Substitutions in a minibinder against a Sphingomonas response regulator receiver domain

The target was a response regulator receiver domain-containing protein from Sphingomonas.

Target sequence: MNRPRSVILLVEDDPLILIHSTMALEDAGYEVIAAVDGEAALGEISRQANIVALFTDVGLPGAVDGVQVAAAVRAAHPSASIVVTSGQDAPNIGVLPEGGLFMAKPYTAAQLRRALGDC

Starting binder sequence: SNLSREKEVLLFIREILEEEIEPAKAEYRAAAKSPEEREIVDEFFAELRTNVRRLIARAMRRVAQ

The two are predicted to dock like this:
């Protein structure tokens, strides 16, 4: 019986960012599950046994935004690192779960790894 | 053969993705507010070019197995 796997949930609808971030996180040794919208992200949050980190865009298509995804991850996976990314606008700090970080897009592989180490 | 067609599709996808890189890079660079932000944009897209090729190569190996 295999032990539960540790995954990073990556929520992003921009295909270039998605390719870059998935590859960078895999190169760092993580298993990555991608979701292109908030609804898919909520499904993965309930399905996965151990999400160790969330990277989510603030502005996601559909009814569920990145702040709602972050709140759901904190509720279901209390120890997960949470990184919220933004292209141009800073999100309202008062809506992020405690300990959440903001990171501007685009970001390098080194910045991704630093965000995981600083969480 | 199905294998040859799958590889042709993957190479076509790589070409499409690579064609999207320069316009996207120009857009991000135009929005950058400092030389430091432009350096981050340049590094991101250099990494992205490498990763697109690596992703397609990985996919091609999987279809060959």

None of these binders was made or assayed; all structures and binding effects are predictions.

Y28W+I40W+F44T was predicted to be highly unfavorable for binding. In the parent, the binder's Y28 (first helix) lay against target loop residues K105 and P106, while its F44 (second helix) linked target P106 and Y107 to helical I17 and H20. Binder I40 sat at the edge of this patch. The variant could not be placed reliably on the target, so the cause remained unclear.

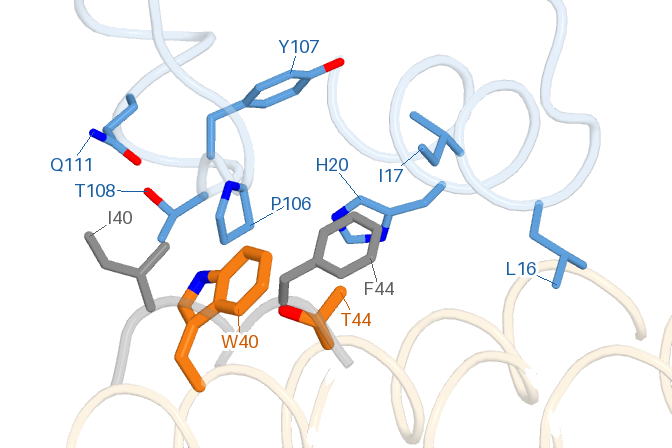
F44T and I40W near target H20, P106 and Y107, with old side chains in gray, new ones in orange and target residues in blue. In every panel, a dashed line is a polar contact in that particular model; the discussion ignores those that don't recur across predictions.

On this prediction, F44M+R58Y would make binding much weaker. Methionine kept the phenylalanine's partners, though a flexible chain may fill that space less well than a ring. Further along the second helix, tyrosine gave up the arginine's salt bridge to target E26.

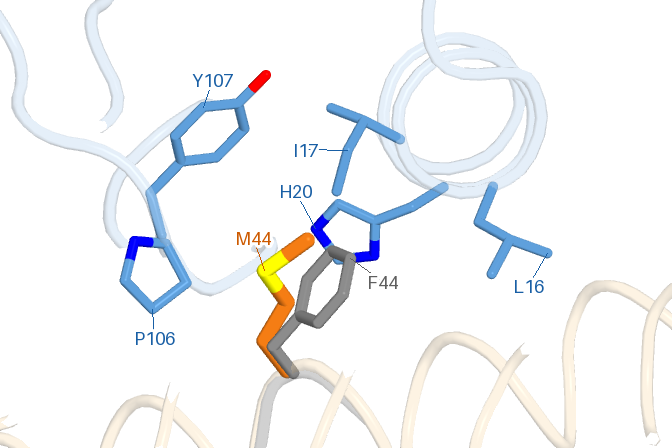
F44M with target I17, H20, P106 and Y107.

After I40L+R58H, the predicted affinity for the target was lower. Leucine only grazed target T108 and Q111, so little changed there. The shorter, mostly neutral histidine did not engage target E26, which may have contributed.

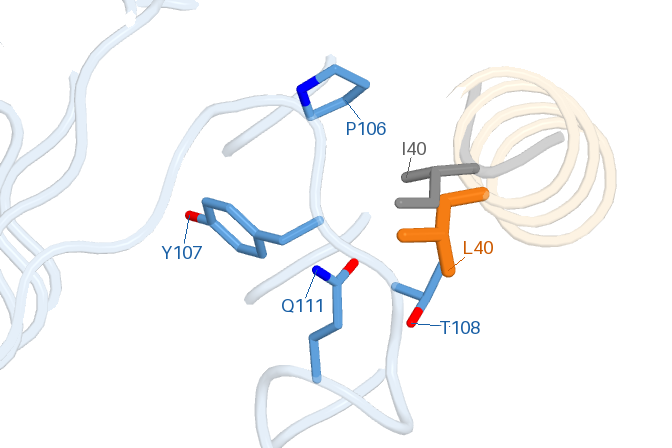
I40L with target P106, Y107, T108 and Q111.

I40Y+R58Y was strongly unfavorable in the model. The larger ring at binder position 40 still only skimmed the target, and the salt bridge to target E26 was again lost with nothing in its place.

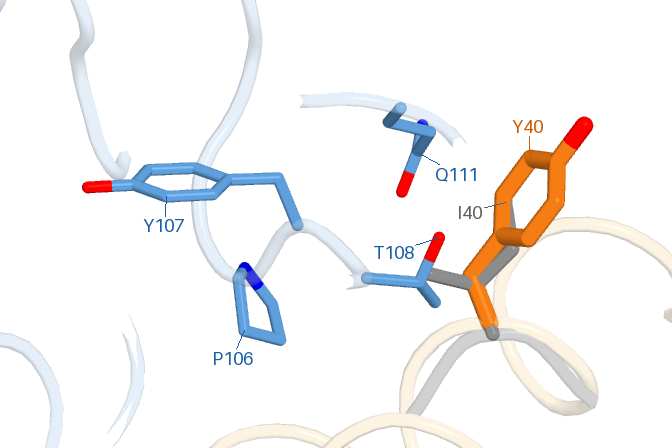
I40Y with target P106, Y107, T108 and Q111.

I40F+V41A would be expected to weaken binding greatly. Phenylalanine settled against target P106 and T108, but alanine lost the valine's hold on that proline. Binder E47 also lost its hydrogen bond to target H20, and binder L17 moved from target I19 to P15 and L16, suggesting that the binder had shifted.

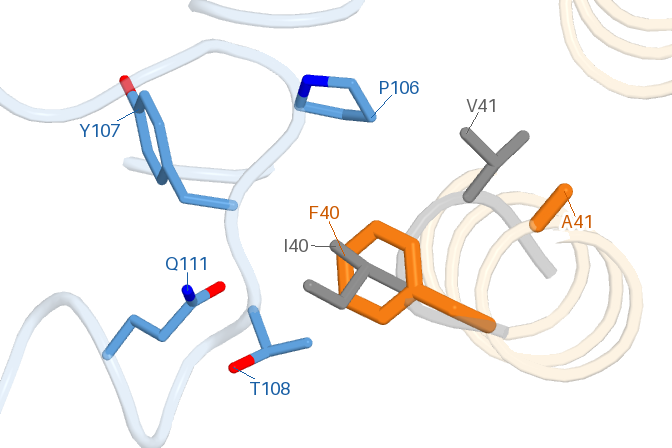
I40F and V41A with target P106, T108 and Q111.

With F44I+N51Q+R54P, the computed affinity fell sharply. The parent's N51 and R54 had both rested on target M23, with R54 also forming a salt bridge to target D27. No dependable complex emerged. Proline may have disrupted the second helix, but the aromatic ring at binder position 44 was removed too.

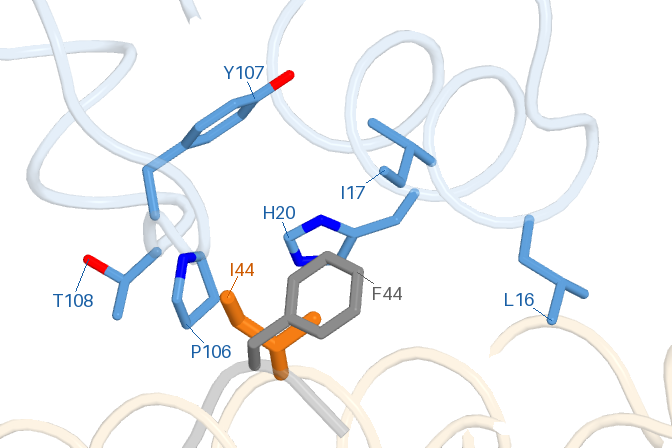
F44I near target I17, H20, P106 and Y107.

V41E+F44S was predicted to be very unfavorable. Two hydrophobic binder residues that had covered target P106 became charged or polar, plausibly a poor match for its nonpolar ring. The binding geometry was too uncertain to assign new contacts.

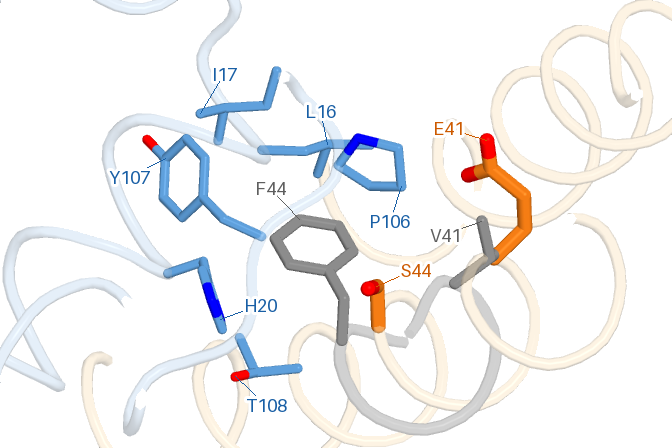
F44S and V41E near target H20, P106 and Y107.

According to the prediction, L17M+E20Q would leave binding about the same. On the binder's first helix, methionine preserved the leucine's hydrophobic contact with target I19, while glutamine lost only a fleeting approach to target L16.

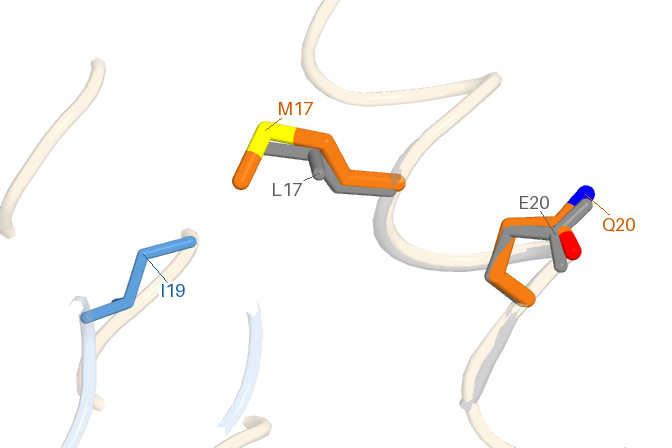
L17M and E20Q with target I19.

After L17I+R54M, the predicted affinity was essentially unchanged. Isoleucine no longer reached target I19, methionine only brushed target M23, and the salt bridges to target D27 and E26 both disappeared. The contacts did not explain this tolerance, which cautioned against treating either bridge as essential. The starting binder remained the parent.

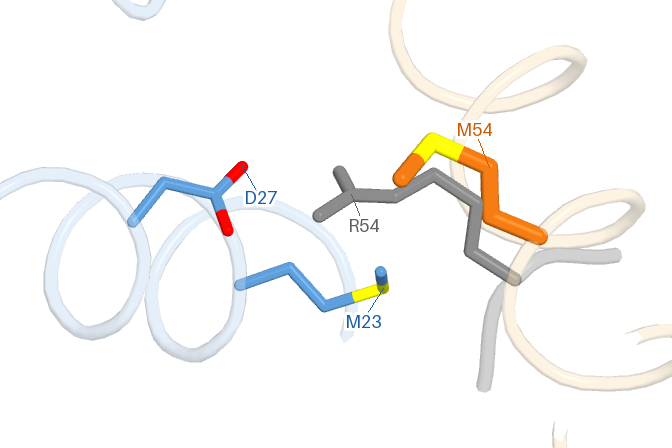
R54M with target M23 and D27.

E20Q+L48V was predicted to be favorable. Valine, in the binder's second helix, retained target L16 and H20 but released I19, and glutamine lay loosely near target P15 and L16. Binder I21 gained contact with target L16, and binder E47 with H20, although binder E37 approached the like-charged target D89. As E20Q had been in a neutral pair earlier, a closer fit around the smaller valine was a plausible but unproven explanation. This design became the parent.

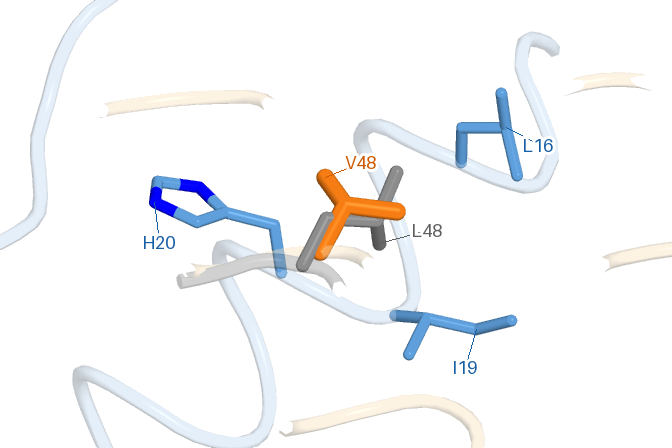
L48V with target L16, I19 and H20.

On this prediction, E43Q+L55Y would make binding stronger. Glutamine shed a negative charge while staying against target T108. Whereas the parent's L55 reached only target I19, tyrosine spanned I19 and M23, and its broad ring probably suited this hydrophobic face of the target helix. Both substitutions were carried forward.

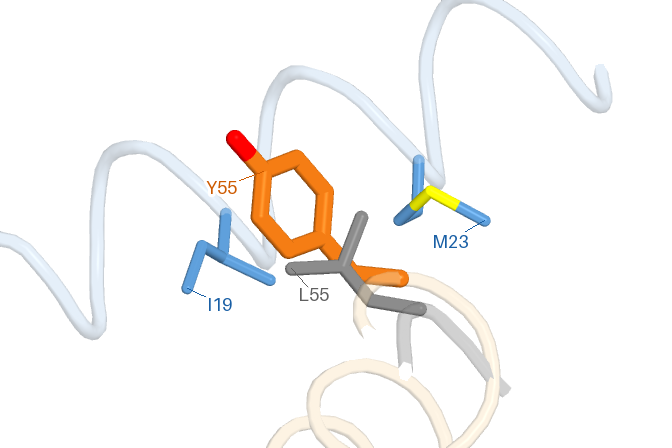
L55Y with target I19 and M23.

After E47A+V48N+N51R, the modelled affinity was far lower than the parent's. Alanine removed the glutamate's hydrogen bonds to target H20 and the backbone of A109, and polar asparagine made little contact with target L16. Arginine formed its own hydrogen bond to target H20, but this and other new polar contacts apparently did not compensate.

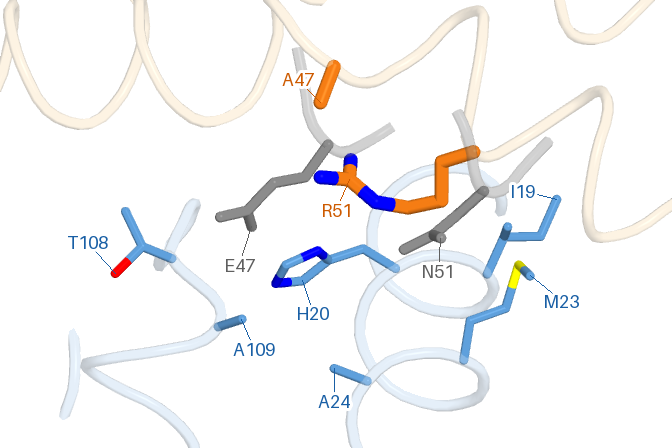
N51R and E47A with target I19, H20, M23, T108 and A109.

I40M+V41L+F44I was computed to be unfavorable. Leucine kept target P106, and methionine loosened the contact with target Q111. Isoleucine met only the target's P106–T108 loop, leaving I17 and H20, and binder E47 lost its hydrogen bond to H20. The phenylalanine's reach from loop to helix therefore seemed important.

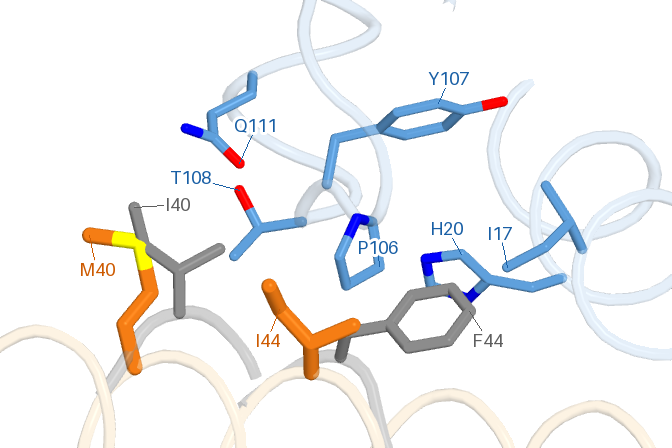
F44I and I40M with target I17, H20, P106, T108 and Q111.

I40T+R58K would be expected to make little difference to binding. Lysine maintained the positive charge and the salt bridge to target E26. Threonine weakened the contact with target Q111, suggesting that this peripheral binder position need not be hydrophobic. The parent was retained.

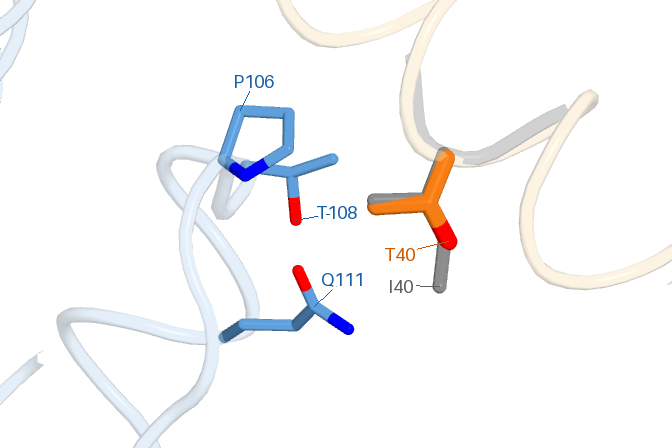
I40T with target P106, T108 and Q111.

Following I40V+V48W, the predicted affinity dropped steeply. Valine stayed at the margin, while tryptophan contacted target L16, I19 and H20. Binder L17 and I21 both lost target L16, so the bulky indole may have pushed the first helix away.

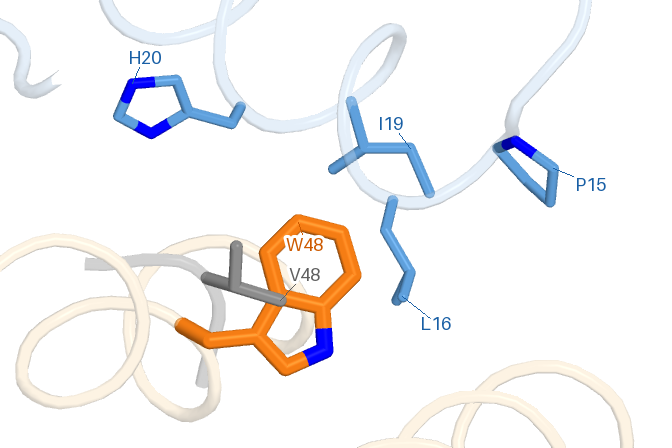
V48W with target P15, L16, I19 and H20.

A24D+N51A+R58K was favorable in the prediction. Alanine still met target M23, lysine kept the bridge to target E26, and binder Q20 and E47 gained contacts with target L16 and A109, respectively. Aspartate, on the first helix, sat close to target D14, where repulsion would be expected. The small alanine may have allowed closer packing, though its effect was not isolated. This design became the parent.

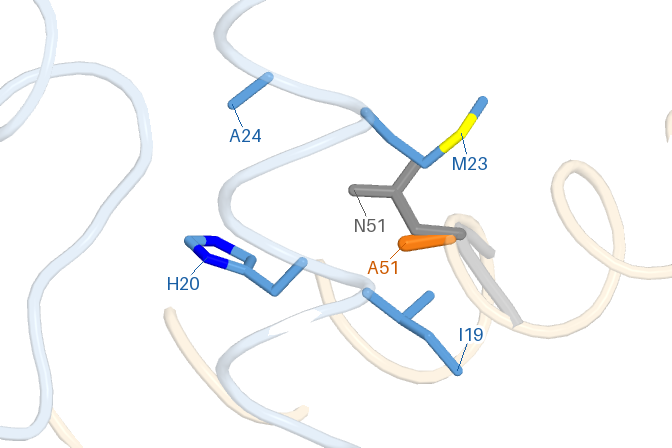
N51A with target I19, H20 and M23.

On this prediction, K25H+I40T+T50V would leave binding much as it was. Binder positions 25 and 50 made no lasting contact before or after substitution, and threonine at 40 again lay loosely beside the target. These substitutions were not kept.

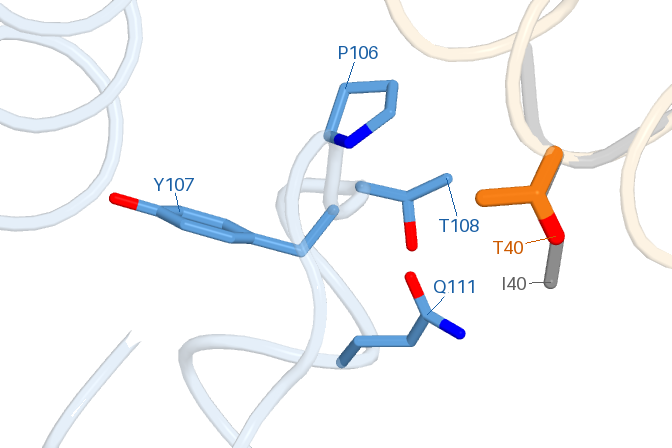
I40T with target P106, Y107, T108 and Q111.

After E47R+R54F, the computed affinity was much lower. Arginine touched target H20 but lost the hydrogen bonds to it and to the A109 backbone, consistent with a need for an acceptor at binder position 47. Phenylalanine kept target M23, but the salt bridges to target D27 and E26 were lost. Since similar losses had been tolerated with L17I+R54M, E47R was the likelier cause.

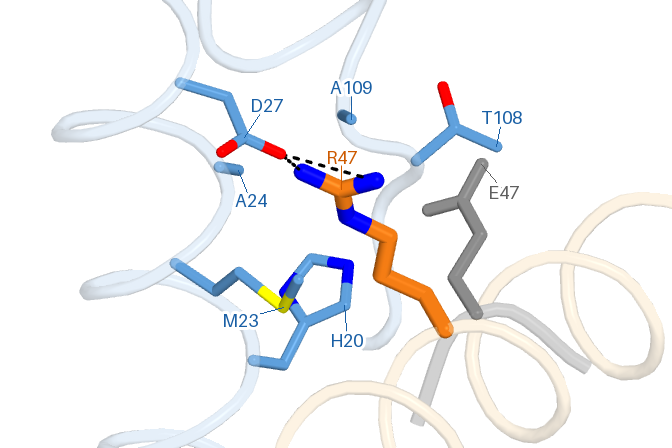
E47R with target H20, T108 and A109.

L17Q+D24H+F45Y was predicted to be markedly unfavorable. Histidine replaced the like-charge pairing with a hydrogen bond to target D14, and tyrosine lost a marginal contact with target L16. Glutamine kept target I19 but gave up P15 and L16; placing a polar group against this hydrophobic patch may have outweighed the new bond.

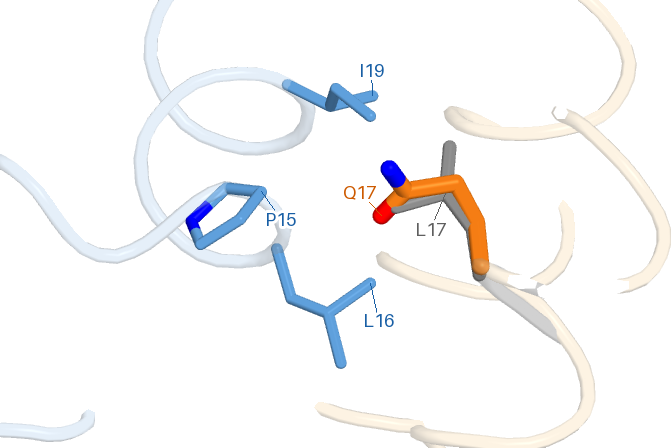
L17Q with target P15, L16 and I19.

The best design overall carried E20Q+A24D+E43Q+L48V+N51A+L55Y+R58K. It was predicted to bind far better than the starting binder, with a confidently modelled interface.

Final binder sequence: SNLSREKEVLLFIREILEEQIEPDKAEYRAAAKSPEEREIVDQFFAEVRTAVRRYIAKAMRRVAQ

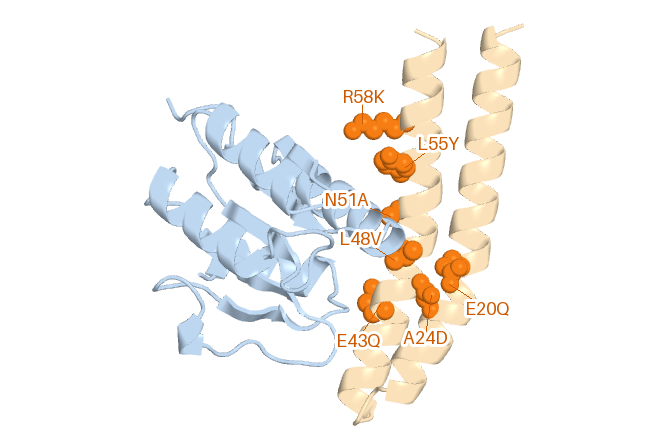
The final complex, with the target in pale blue, the binder in pale orange and side chains that differ from the start as orange spheres.

Taken together, the predictions favored a binder that covered both the target's L16–M23 helical face and its P106–T108 loop. Phenylalanine at binder position 44 joined these surfaces, supported by V41 and Y28 on target P106, while binder E47 hydrogen-bonded to target H20 and the A109 backbone. Every design that replaced F44, V41 or E47 fared worse, although each also carried other substitutions. Along the target helix, the favored binder residues were a hydrophobic side chain at 17, compact valine at 48, alanine at 51 and tyrosine at 55. Arginine or lysine at binder position 58 suited target E26, though neither this salt bridge nor that from binder R54 to target D27 appeared indispensable.

The predictions argued against aromatic residues at binder positions 40 and 58, tryptophan or asparagine at 48, polar replacements at 17, 41 and 44, charge reversal at 47 and proline within the second helix.